Researcher: The target is a putative zinc ribbon domain-containing protein from Bacteroidota.

Target sequence: MEKFCQSCSMPLDSNEIRGTEKDGSKSNEYCIYCYKDGAFTSPNMSMKQMETIVKMQMEKRHIPANIITMAVEALPNLKRWKKNAL

Starting minibinder: SKKELKELVDKVVKAETDKLIKKEKAAGEEGMSIGGMSLKDFRNFIRPWTKALIRQFLKKNPKFFKKAKKLHMKGKKSAYEVDMMIMEEMAKQ

Folding the sequences together gives this model.
Amino acid sequence: MEKFCQSCSMPLDSNEIRGTEKDGSKSNEYCIYCYKDGAFTSPNMSMKQMETIVKMQMEKRHIPANIITMAVEALPNLKRWKKNAL
Amino acid sequence: SKKELKELVDKVVKAETDKLIKKEKAAGEEGMSIGGMSLKDFRNFIRPWTKALIRQFLKKNPKFFKKAKKLHMKGKKSAYEVDMMIMEEMAKQ
């Protein structure tokens, strides 16, 4: 079962890139760059700002546009960004 | 093999990251931030992303993986040139 960071879409394919809960245990839902000590590292970041960051950094690495689009379009479905909890 | 795949992925992503750091330093972008996150943090954020993408692509394309690895081992393409070769092939998907 493949897990993805629910903030940035990053594949969580090793324990090293998993974020941490307040008690130091590894997160099953977020990566270390988004989530530390039970809190988001950039708590005031909007989904639009996250989209911009992902796109810009992937473009700088020459990642193809189709792959960038897939990563960006995944963001609205991630747990962090579904704040409209109906 | 799985070990050879990891070794190639690590080398091409390192070469790409090293060039990016040099470009950002030359452009005076070292201190820039977006939404409270520095460009250095963004590089660290994207690096594992890039590794996963390349690894998955090379796993699905074993003939291309063997070609790219051979060109690098024979010294015909640098790690950065192999990275660009991989990006071009991924764009065809």

Modeller: Every structure and outcome here is a computed prediction, with nothing measured in the lab.

Researcher: How does E29M, in a binder loop, compare with the start?

Modeller: It is inferior by the score, so the starting design remains the incumbent. Glutamate forms a salt bridge with target K60, which neutral methionine cannot do. Losing the charge may matter, but the variant's placement on the target is too uncertain to tell.

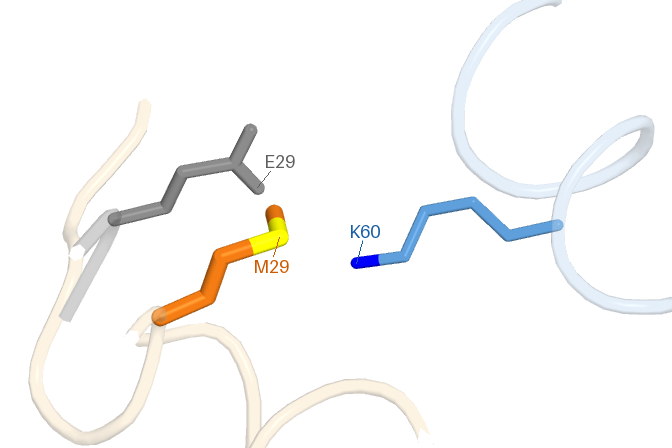
E29M beside target K60, with the old side chain gray, the new one orange and target residues blue. The close-ups each come from a single predicted structure, whose polar contacts are dashed; the discussion ignores those that don't recur across predictions.

Researcher: What about L39V, in the binder's second helix?

Modeller: It scores about level and is set aside. Leucine only grazes target M56, Q57 and K60, and valine makes no consistent contact. The binder's first helix loses some links to target K60 and R61, at little apparent cost.

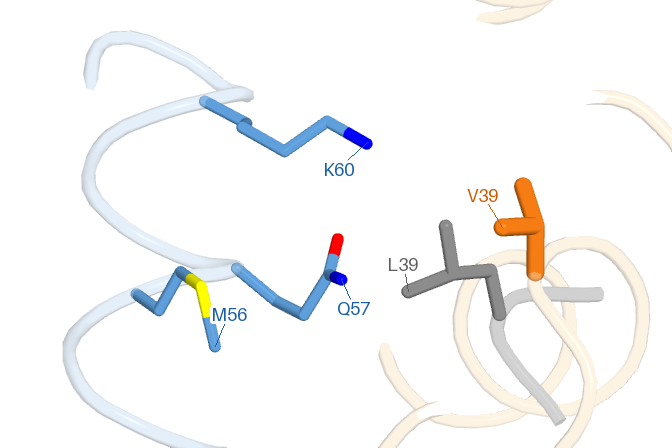
L39V with target M56, Q57 and K60.

Researcher: And M87V, in the fourth helix?

Modeller: By the score it is inferior, and methionine stays. That long side chain rests against target H62 and I63. Short, branched valine may not reach them, though this variant has no reliable predicted arrangement to confirm that.

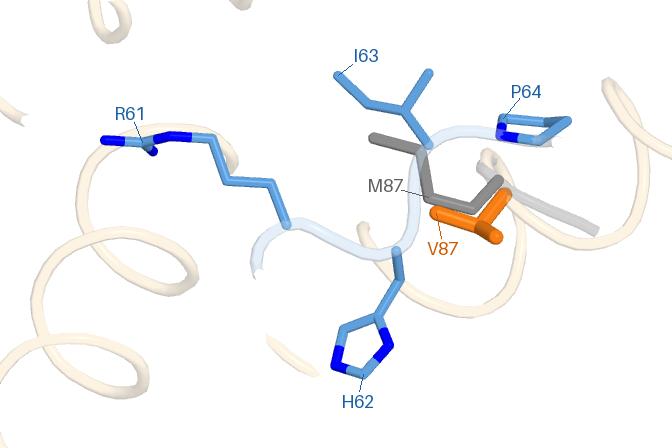
M87V laid onto the incumbent's pose, with target R61, H62, I63 and P64.

Researcher: What does F45M do in the second helix?

Modeller: It is superior by the score and becomes the incumbent. Phenylalanine touches target C8, M10, Y33, M50, I53 and V54; methionine keeps the first three and adds C31. Binder F42 gains target V54, and binder W49 gains target I63 and I67, although some polar links to target K60 and R61 disappear. A flexible side chain may let its hydrophobic neighbours settle better than a rigid ring does.

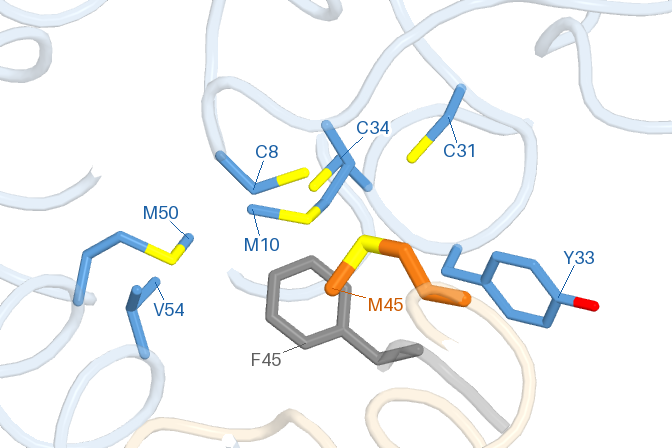
F45M among target C8, M10, C31, Y33, C34, M50 and V54.

Researcher: One turn along that helix, how does W49D fare?

Modeller: It is far inferior by the score, so tryptophan is retained. Its rings lie against target P11, M58, I63 and I67, all nonpolar. The variant cannot be placed with confidence, but a small, charged aspartate would presumably cover little of that surface and be costly to bury.

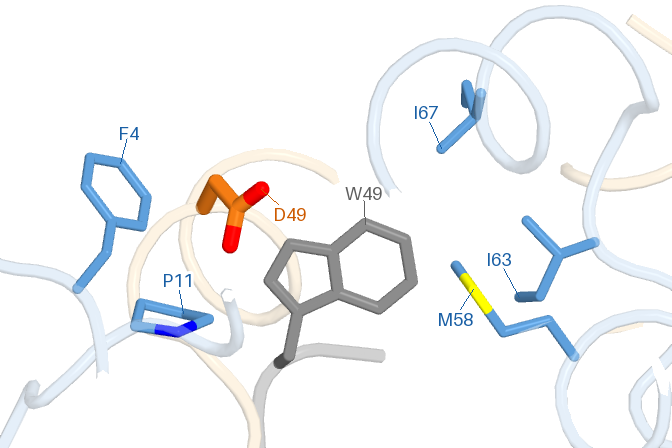
W49D laid onto the incumbent's pose, with target F4, P11, M58, I63 and I67.

Researcher: What happens with E16D, in the first helix?

Modeller: The score hardly moves, and the incumbent stands. Both acids touch target R61 and form a salt bridge with it, so the shorter one seems to have enough reach.

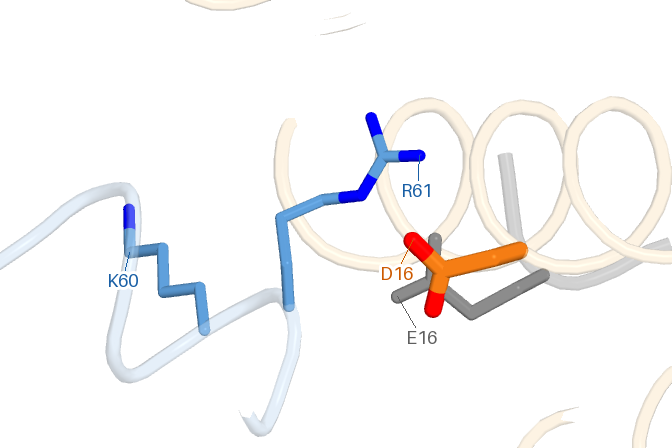
E16D near target K60 and R61.

Researcher: And the same shortening in the loop, E29D?

Modeller: It is roughly tied and is not carried forward. The salt bridge to target K60 fades to a glancing contact. Taken with E29M, this suggests that acidic character here matters more than that particular bridge.

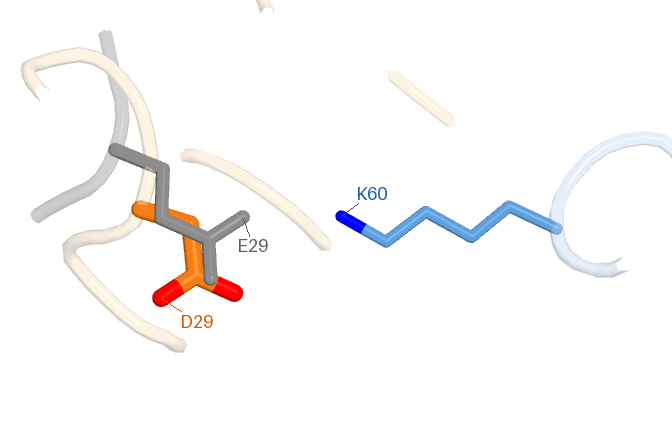
E29D beside target K60.

Researcher: How about P48D, within the second helix?

Modeller: That variant is far superior by the score and takes over as the incumbent. Proline has no stable target contact at this stage, whereas aspartate touches target I17 and Y33 and hydrogen-bonds to the tyrosine. Elsewhere, binder T17 regains a hydrogen bond to target R61, while binder E16 loses its salt bridge and some packing shifts. The new bond to Y33 may explain the gain, but so may removing proline, which lacks the backbone hydrogen a regular helix uses.

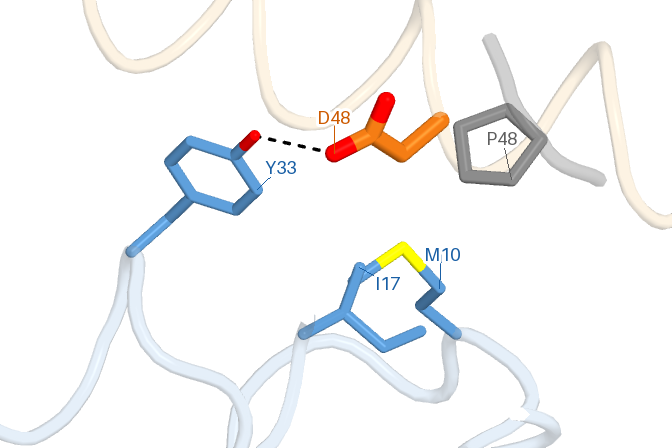
P48D with target M10, I17 and Y33.

Researcher: What does E16D do on this background?

Modeller: Again it scores about the same, so glutamate stays. Here glutamate touches target R61 and hydrogen-bonds to H62. Aspartate trades that for a salt bridge to R61, while binder A52 loses target P11. The changes may simply cancel.

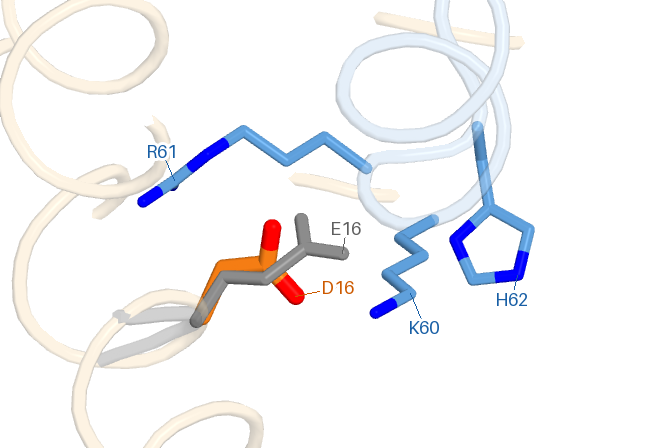
E16D with target K60, R61 and H62.

Researcher: And F42Q, in the second helix?

Modeller: The score ranks it superior, making it the new incumbent. Phenylalanine contacts target M45, I53 and Q57. Glutamine keeps the latter two and adds a hydrogen bond to Q57. Binder M37 moves from target C34 and S42 to target M45 and I53, and the binder's own M45 loses target M10. An amide plausibly suits this partly polar spot, with M37 covering the nonpolar surface nearby.

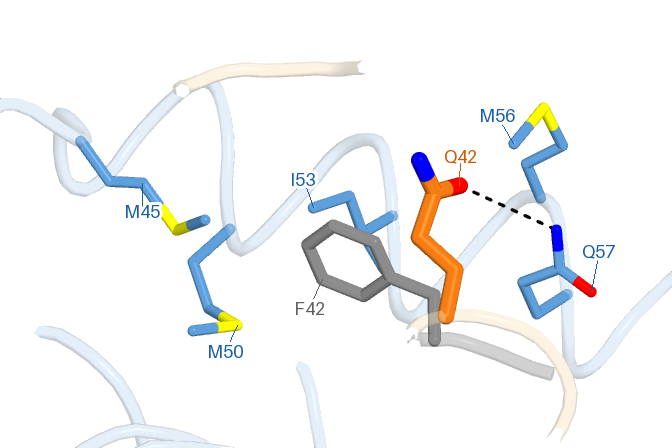
F42Q among target M45, M50, I53, M56 and Q57.

Researcher: What comes of the loop substitution G35Y?

Modeller: There is no real change in score, and it is not adopted. Glycine just skims target S42, M45 and Q49, while tyrosine lies against Q49, T52 and I53. However, binder I34 loses Q49 and I53, among other shifts, so the ring seems largely to take over its neighbour's job.

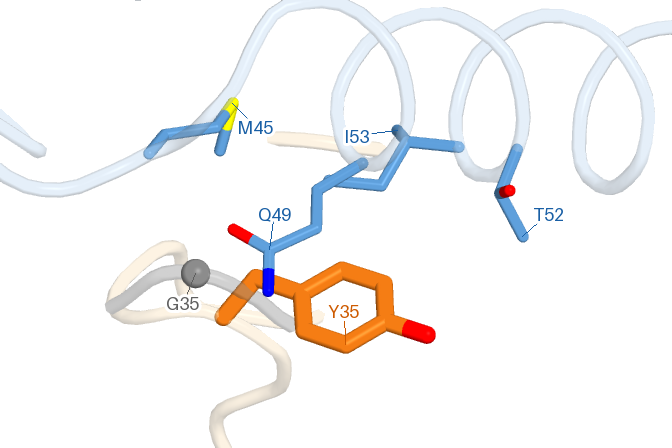
G35Y with target M45, Q49, T52 and I53.

Researcher: And at that neighbour, I34L?

Modeller: It comes out about even, leaving isoleucine in place. Both side chains contact target Q49 and I53. Leucine adds T52, and binder M90 picks up target I67. Either hydrophobic shape appears to serve.

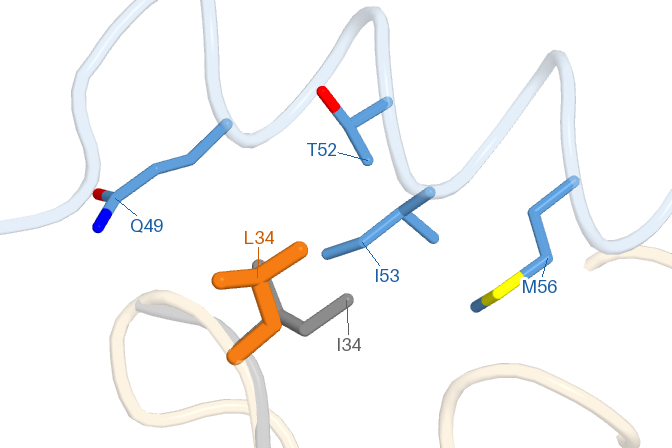
I34L with target Q49, T52, I53 and M56.

Researcher: Back in the second helix, what about D41L?

Modeller: It is on a par with the incumbent, which stays. Aspartate only brushes target Y33, and leucine makes fuller contact with it, but that extra packing brings no predicted benefit.

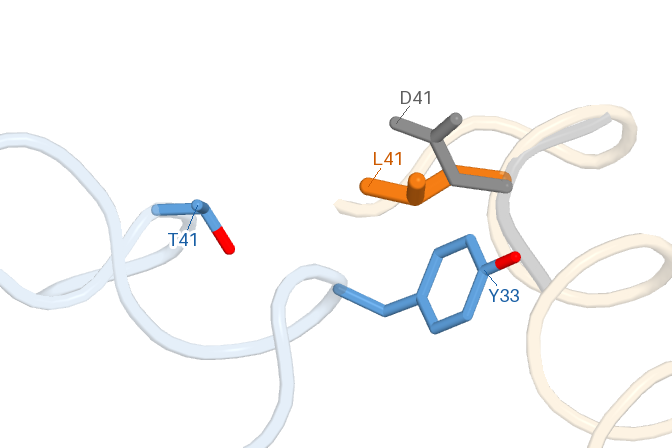
D41L near target Y33 and T41.

Researcher: And D41N?

Modeller: That is also essentially level and is left out. Asparagine has the same marginal contact with target Y33, and binder Q56 loses its hydrogen bond to target E2. With acid, amide and hydrocarbon scoring alike, this position seems to contribute little.

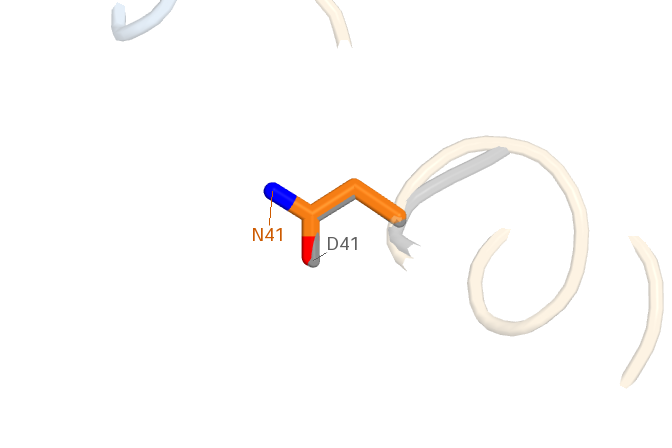
D41N, with no target residue close enough to be drawn.

Researcher: Further along the helix, how does T50I do?

Modeller: It proves inferior by the score, so threonine remains. Threonine scarcely meets target R61 and I63, whereas isoleucine packs against I63. Other contacts appear too, including binder E29's salt bridge to target K60, but binder Q42 loses its hydrogen bond to target Q57. The added bulk may disturb that bond, though the contacts don't settle the cause.

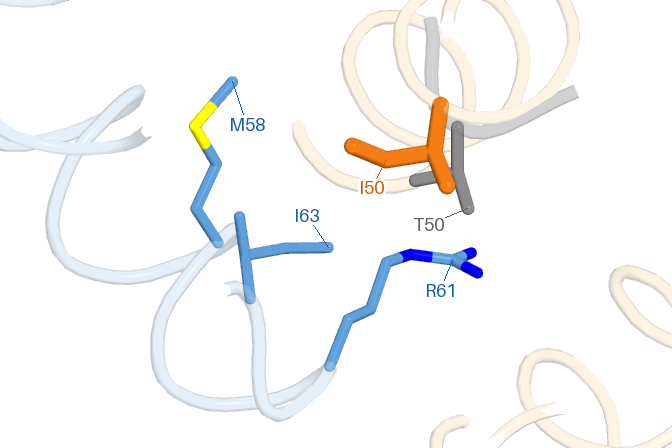
T50I with target M58, R61 and I63.

Researcher: What about M87R, in the fourth helix?

Modeller: This substitution is inferior by the score and is dropped. Arginine hydrogen-bonds to the backbone of target R61 but gives up methionine's packing against H62 and I63. Binder M84 and A91 also lose target H62 and P64, respectively. Together with M87V, this suggests the site needs both length and nonpolar character.

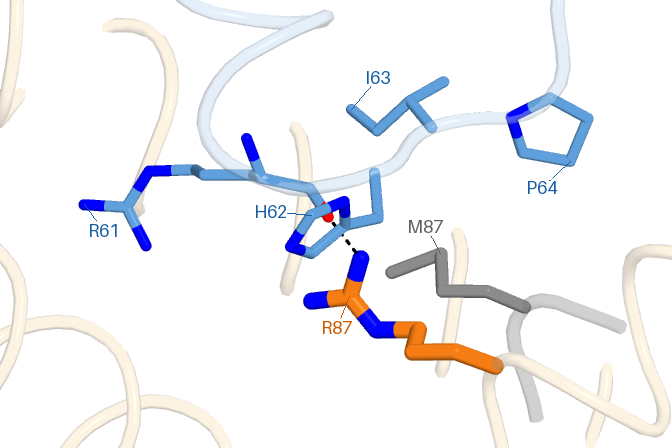
M87R with target R61, H62, I63 and P64.

Researcher: And W49V, in the second helix?

Modeller: By the score, valine is inferior, and the incumbent holds. Tryptophan now spans target C8, S9, M10, P11, V54, M58 and A71, while valine reaches only M10. Despite some new packing elsewhere, binder Q42 loses its bond to target Q57, and binder D48 loses target I17. Being hydrophobic is apparently insufficient without the broad ring system.

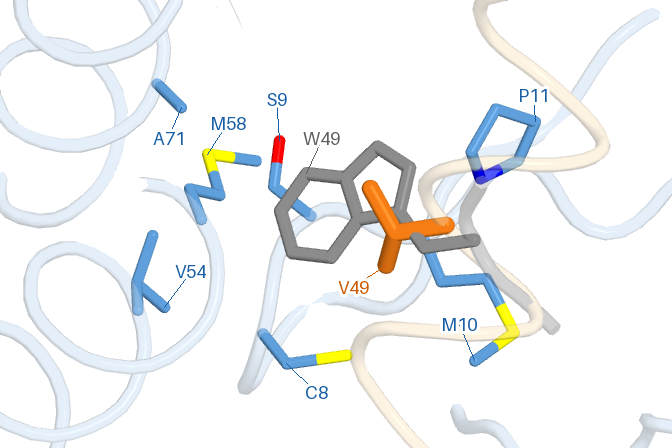
W49V among target C8, S9, M10, P11, V54, M58 and A71.

Researcher: Which design ranks best overall?

Modeller: The one carrying F45M, P48D and F42Q. It is far superior to the start by the score, and its interface is predicted with confidence.

Final sequence: SKKELKELVDKVVKAETDKLIKKEKAAGEEGMSIGGMSLKDQRNMIRDWTKALIRQFLKKNPKFFKKAKKLHMKGKKSAYEVDMMIMEEMAKQ

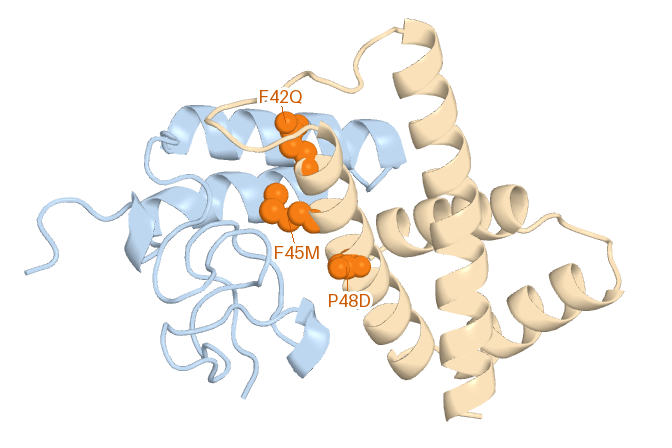
The final complex, with the target pale blue, the binder pale orange and the side chains that differ from the start as orange spheres.

Researcher: So what does this target want from a binder?

Modeller: The predictions favor a second helix that combines hydrophobic coverage with well-placed polar groups. That means tryptophan at binder position 49, over target M10, P11 and M58, and flexible methionine at 45, against target C8 and Y33. Around them, they favor aspartate at 48 and glutamine at 42, hydrogen-bonding to target Y33 and Q57, respectively. In the fourth helix, they prefer long, nonpolar methionine at 87, against target H62 and I63. Binder T17 and L20 add contacts around target R61, though neither is varied here.

They disfavor small side chains at binder position 49, especially charged aspartate, as well as proline at 48, valine or arginine at 87, isoleucine at 50 and methionine at 29. Extra packing from 34, 35 or 41 leaves predicted binding about where it is, so an added contact is worth judging alongside what happens to its neighbours.